# Designing a minibinder for a tail fiber assembly protein

The target is the tail fiber assembly protein from Teseptimavirus.

Target sequence: MRKFYNWKYSITYAYGQPTYDVIDKEGNDWYRLMCELEVRPEKWVVGVNPNGSVSWWSDGSVDGTYAPPEGGMVIVCEEFLPDYGQRWVDSEDRWELISEATKAPKEGS

Starting binder: MKKLFDAEVPVKVFLEGEVYTRTAEVEFEVDEETGEVDPSKIKDSSLDGYVVVAKARLEYVNGEPRVKVYDAYAKPIVQ

This is the structural model for those sequences.
């Protein structure tokens, strides 16, 4: 399992040209990480909002329309139920189910 | 003193909803004194609107300097 924490969005410069930085707290660039994951796909890549809720997932090929939630996480793991009804509990390294009984269905994509 | 080297580089490109690899001619600035190697220009119009970020090293093959590229990807230019 690989975890990428606290994504920041900013603009930086490469040979005088402004470009996007989407960088985690360890300095990993999302654009570079997407290329790694596309060549060597993992089982699951999950975007996690700062509150732990699931924002998006991919099951082998990372779609570039998805970006890490600002202040959130990306989790690369073997075990994930592909469902928005989950929250990441980082202190316990596990997914927990959220009740859907009182919510209208919402699709993220 | 910096010199210019061209190399054909497999560049990973993030393009609205997709990631793919494109081989592009990339110009590098090389400081032979320090060994610093940086991309300076993309010679491929299909990558107009992008910058290339590359991990590259100066190496010598039979006494001749070459740019060896380990990894390269494209990022969009902010307009």

Nothing here is measured experimentally; all structures and binding effects are computational predictions.

## Binder strands 4 and 5

Binder V51, on strand 4, rests against target A14, Y15, Q17 and T19. Is V51E a neutral change as far as binding goes? No, it is predicted to be highly detrimental. The mutant has no reliable bound pose, probably because a charged carboxylate is costly to bury where valine provides nonpolar contact. The starting binder remains the parent, the best design so far, on which each new mutant is built.

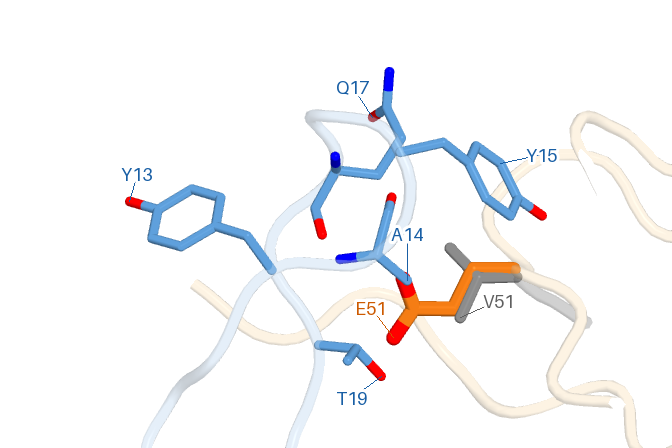
V51E overlaid on the parent's pose near target A14, Y15, Q17 and T19, with the old side chain gray, the new one orange and target residues blue. The close-ups each come from a single predicted structure, whose polar contacts are dashed; some don't hold up in repeat predictions, and the text doesn't count them.

On strand 5, binder P76 touches target Y31 and hydrogen-bonds through its backbone to target T19. How does P76D look for binding? Poor; predicted binding deteriorates. The mutant cannot be placed with confidence. Aspartate may lack both the backbone restraint and the nonpolar surface that the proline ring supplies.

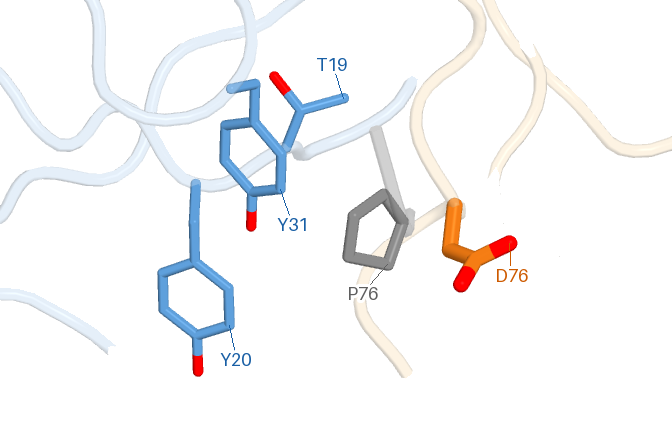
P76D beside target T19, Y20 and Y31.

Binder Y73, also on strand 5, lies against target D29, Y31 and R32 and hydrogen-bonds to D29. What is the verdict on Y73S? Detrimental, the prediction says, and the binding mode becomes uncertain. Serine keeps a hydroxyl but is presumably too short to cover the surface that the aromatic ring spans.

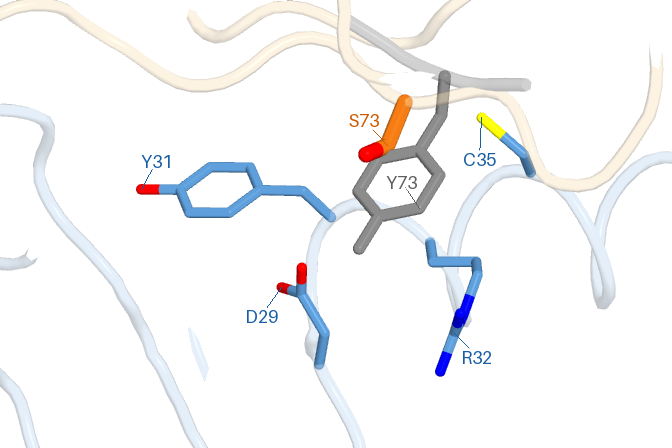
Y73S with target D29, Y31, R32 and C35.

Back on strand 4, binder V52 makes a backbone hydrogen bond to target Y15. Does V52S leave binding as it is? No, computed binding is far worse, and no dependable pose emerges. Serine could make the same backbone bond, so the cause may be indirect: valine favors a strand conformation and may help hold this segment in shape.

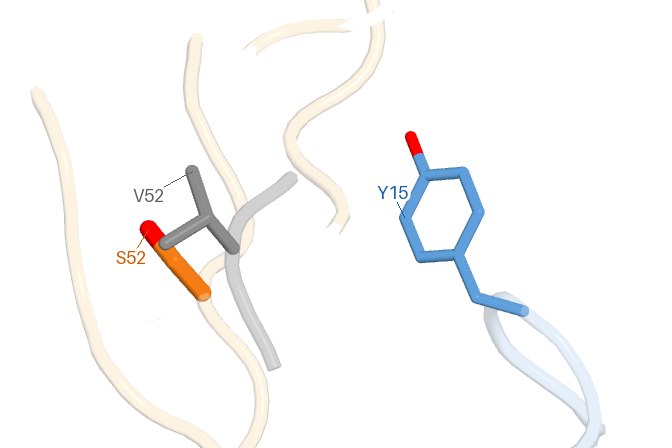
V52S next to target Y15.

## Around the target's helix and its S61–A67 loop

Binder F14, on strand 1, contacts target M34 and G64. Binder K75, on strand 5, lies along target T19 and Y31, bonds to the backbone of target Y20, and forms salt bridges with target D21 and D29. How do F14R and K75N look together? Very poor; predicted binding falls sharply, leaving no trustworthy pose. Putting a charge beside methionine and removing the salt bridges could each hurt, but this mutant cannot separate them.

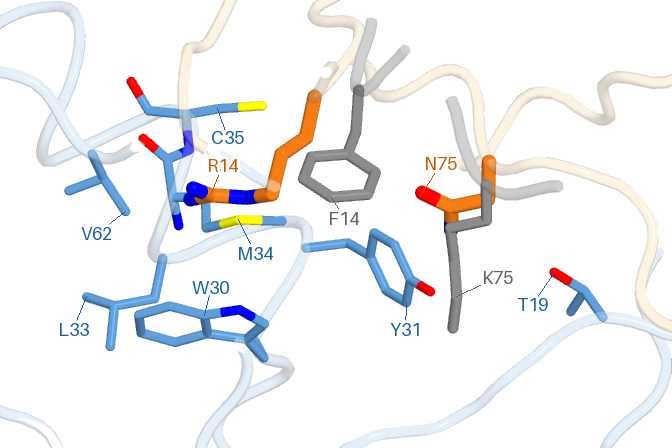
F14R and K75N overlaid on the parent's pose, with target T19, W30, Y31, M34, C35 and V62.

Binder E18, on strand 2, only grazes target D63. The verdict on E18K? Beneficial in the prediction, so this mutant becomes the parent. The new lysine lies against target Y66, and the binder shifts its pose. Binder K12 gains contact with target M34 and E38 and a salt bridge to target D63. Meanwhile, binder V51 leaves target A14, and binder V52 and Y73 lose their hydrogen bonds to the target. Replacing a negative charge with a positive one near an acidic residue may let the binder settle against this loop.

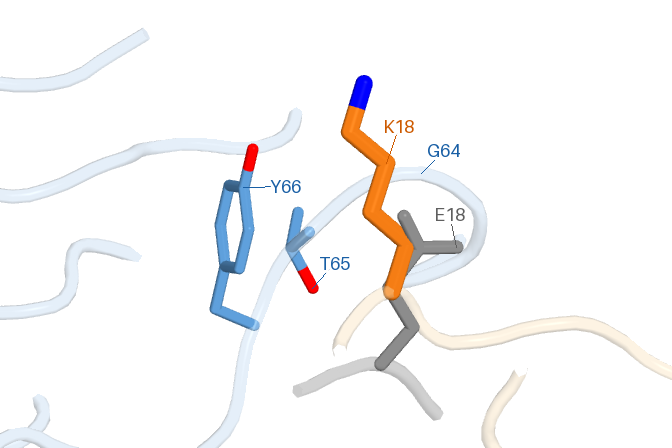
E18K with target G64, T65 and Y66, the earlier binder overlaid on the mutant's pose.

In the shifted pose, binder V19 on strand 2 sits among target M34, V62, D63, T65 and Y66, and its backbone pairs with that of target G64 and T65. Is V19E neutral for binding? No, it is expected to be severely detrimental. The mutant finds no convincing placement. A carboxylate probably fits badly in this enclosed spot, especially beside target D63.

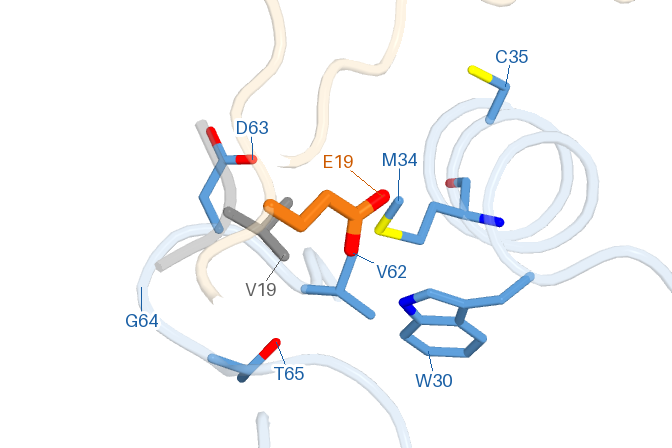
V19E overlaid on the parent's pose, near target M34, V62, D63, G64 and T65.

## The target's I11–D21 hairpin

Binder A54, on strand 4, brushes target Y15. Binder P76 now contacts target Y20 and Y31 and pairs backbones with Y20. How does combining A54R with P76V look? Very poor; modelled binding deteriorates greatly, and the pose is unresolved. Arginine may crowd a small site, and losing proline may loosen strand 5, but neither edit can be blamed alone.

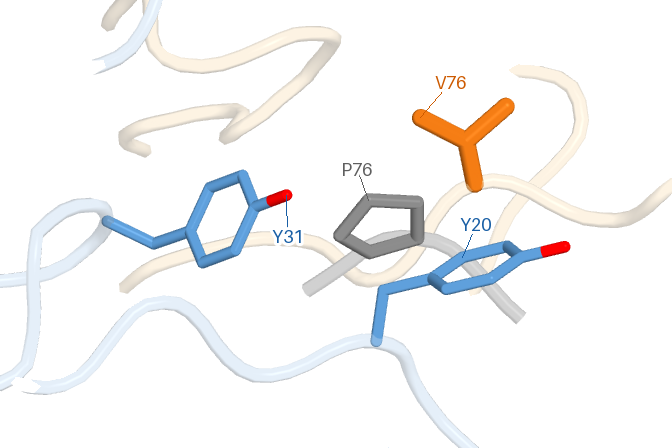
P76V overlaid on the parent's pose beside target Y20 and Y31.

Binder V51 now touches target Y15, Q17 and T19. What is the verdict on V51L? A predicted benefit, and the edit is carried forward. Leucine contacts target A14 and T19, while binder P39 loses a backbone hydrogen bond to target Y15. Taken with the glutamate result, this suggests a site that prefers a nonpolar side chain and has room for leucine's longer reach.

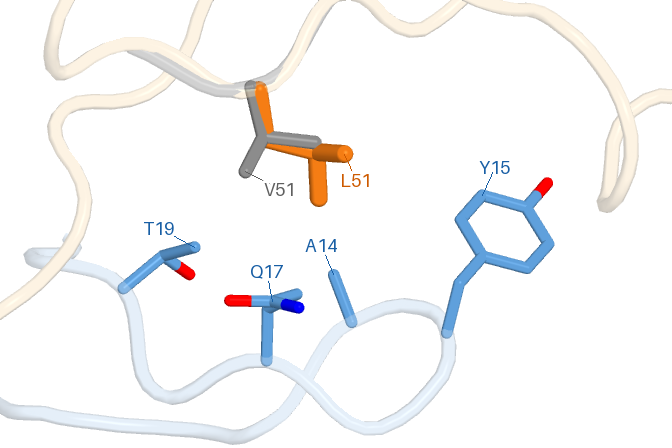
V51L among target A14, Y15, Q17 and T19.

## Binder strands 2 and 5 and the C-terminal loop

Binder V19 still nestles between target M34 and the loop around target G64, while binder D71, on strand 5, forms a salt bridge with target R32. Are V19A and D71R together a neutral change? No, they are predicted to be beneficial, and both enter the parent. Alanine gives up valine's side-chain contacts but keeps the backbone bonds to target G64 and T65. Arginine lies against target R32 despite their like charges and forms a salt bridge with target E36. Elsewhere, binder K75 gains a hydrogen bond to the backbone of target Y20, and binder K12 trades target E38 for V62. An easier fit at the loop or the new charge pairing might contribute, though the credit cannot be divided.

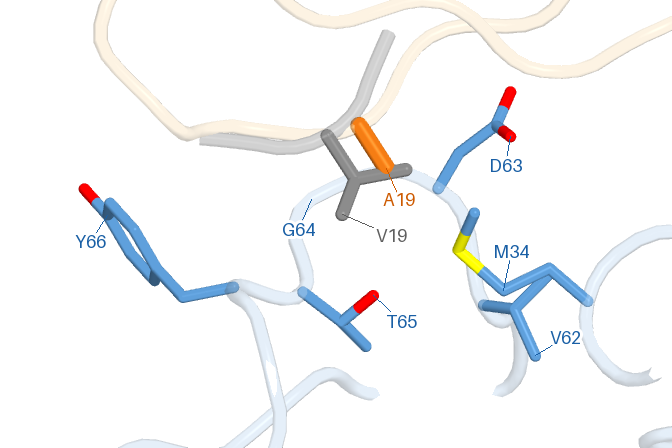
V19A with target M34, V62, D63, G64, T65 and Y66.

Binder I77, in the loop after strand 5, has only glancing contact with target Q17 through Y20. How does I77L look for binding? Poor; computed binding weakens. Leucine settles against target Q17 and binder F14 picks up target W30, Y66 and A67, but binder K75 loses its bond to target Y20. These mixed changes do not clearly explain the decline.

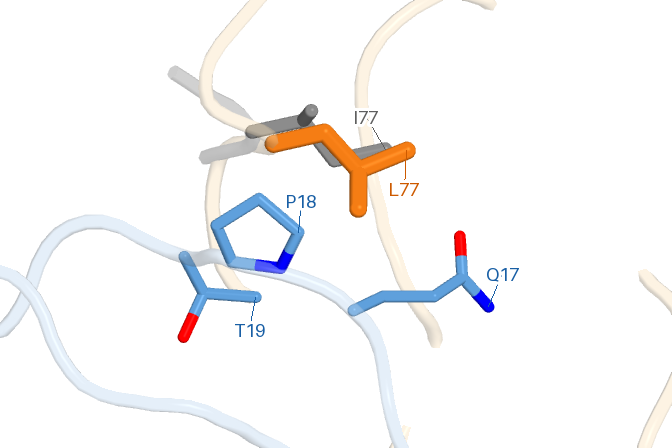
I77L beside target Q17, P18 and T19.

Binder K18 rests on target G64 and Y66. The verdict on K18E, which restores the starting residue? Strongly detrimental, by prediction. Glutamate makes no lasting contact with the target. Binder R71 and K75 gain some packing but lose their bonds to target E36 and Y20, respectively. Both directions of this swap favor lysine, plausibly because acidic target D63 disfavors a nearby negative charge.

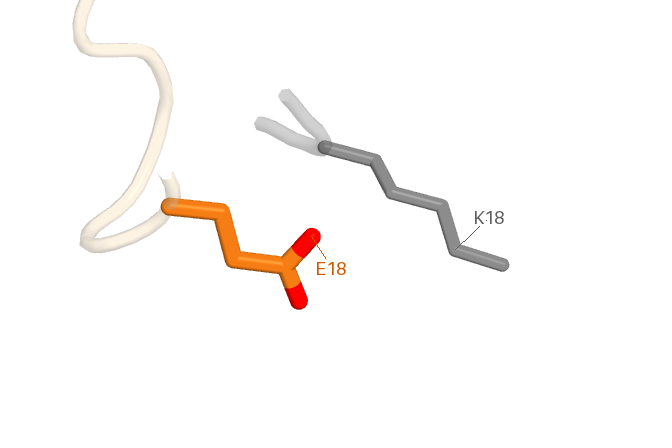
K18E with the parent overlaid on the mutant's pose and no target residue near enough to draw.

Binder R71 lies against target R32 and pairs with target E36. Is R71E neutral as far as binding goes? No, it is predicted to be detrimental. Glutamate forms a salt bridge with target R32 and touches target C35, yet binder K75 loses its bond to target Y20 and binder P76 leaves target Y31. Pairing with that arginine may draw strand 5 out of a better position, so an attractive charge pair need not help overall.

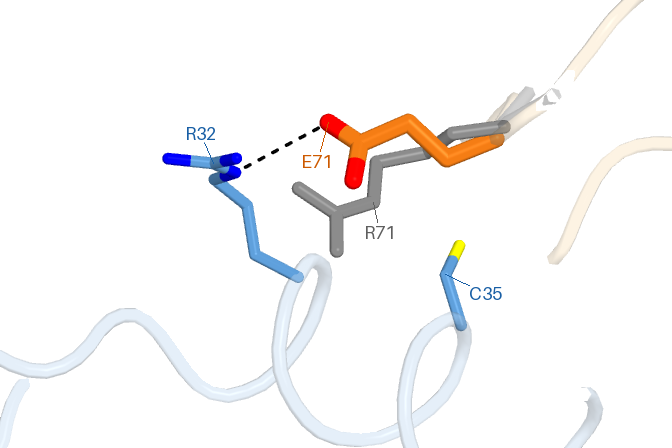
R71E near target R32 and C35, with the parent overlaid on the mutant's pose.

The parent still has K18 against target G64 and Y66. How does K18V look? Poor; binding is expected to decline. Valine touches the same residues, but the bonds from binder R71 to target E36 and from binder K75 to target Y20 disappear, even as binder K12 regains its salt bridge with target E38. Lysine's charge or length apparently offers something beyond simple contact.

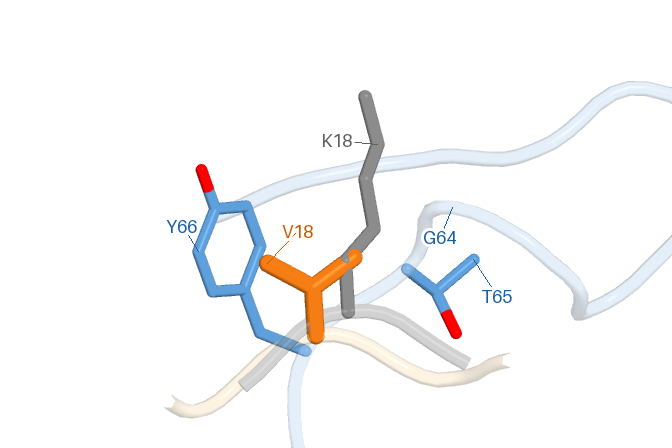
K18V beside target G64, T65 and Y66.

## Facing the target's W30–E38 helix

Binder F14 now sits against target Y31 and M34. What is the verdict on F14I? Beneficial for predicted binding, and this mutant becomes the parent. Isoleucine keeps both partners, while binder G17 gains a backbone hydrogen bond with target A67 and binder K12 exchanges target V62 for a salt bridge with E38. The smaller side chain may let the neighboring binder turn approach the target's loop. The bonds from binder R71 to target E36 and from binder K75 to target Y20 vanish here too, so their loss alone is unlikely to explain the earlier declines.

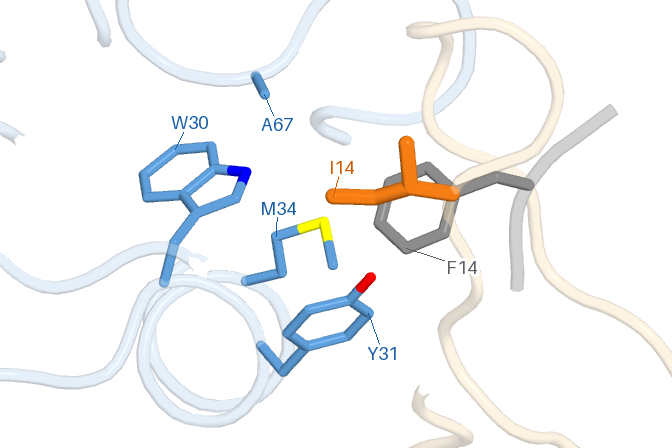
F14I with target W30, Y31, M34 and A67.

Binder K55, on strand 4, has no persistent contact with the target. Is K55E a neutral change? No, it is computed to be detrimental. Glutamate gains a salt bridge to target R32, so the contacts do not account for the loss. As at binder position 71, offering that arginine an acidic partner brings no net advantage.

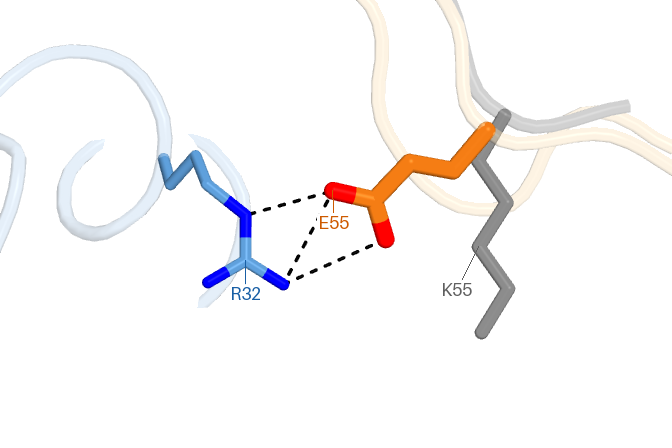
K55E next to target R32.

Binder V13, on strand 1, just skims target Y31. How does V13A look for binding? Very poor; predicted binding drops steeply. Alanine skims the same residue, while binder P39 loses contact with target Y15. So little changes locally that valine's role may be to support the binder's own sheet.

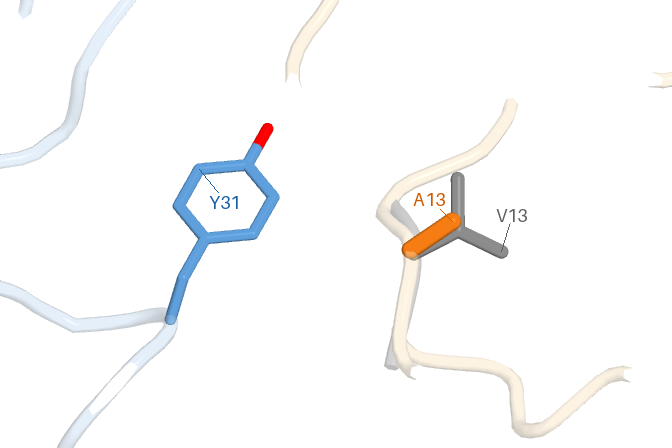
V13A beside target Y31.

## The whole interface

The best design carries F14I, E18K, V19A, V51L and D71R. It is predicted to bind far better than the starting binder, and its interface is modelled with confidence.

Final binder: MKKLFDAEVPVKVILEGKAYTRTAEVEFEVDEETGEVDPSKIKDSSLDGYLVVAKARLEYVNGEPRVKVYRAYAKPIVQ

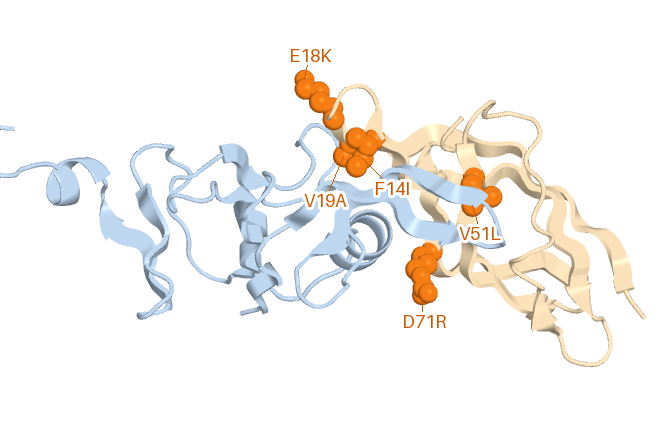
The final complex, with the target pale blue, the binder pale orange and side chains that differ from the start as orange spheres.

The predictions favor a binder that engages the target's hairpin, helix and loop together. At the hairpin, they favor a nonpolar leucine at binder position 51, against target A14, Q17 and T19. Binder P76 and V78 add packing and pair backbones with target Y20 and P18, while the long, positive binder K75 links target D21 and D29.

Along the helix, the preferred side chains are an aromatic at binder position 73, covering target Y31, R32 and C35, and a compact hydrophobic one at 14, against target Y31 and M34. Binder K12 pairs with target E38 and D63. At the loop, the predictions favor lysine at binder position 18 against target Y66, flanked by backbone bonds from binder G17 and A19. Alanine at 19 and arginine at 71 are favored as a pair, and arginine also outperforms glutamate at 71.

The predictions argue against acidic residues at binder positions 18, 19, 51 and 76, and against glutamate at 55 or 71, even where it pairs with target R32. They also discourage shrinking binder Y73, or binder V13 and V52, which seem to matter despite little side-chain contact with the target.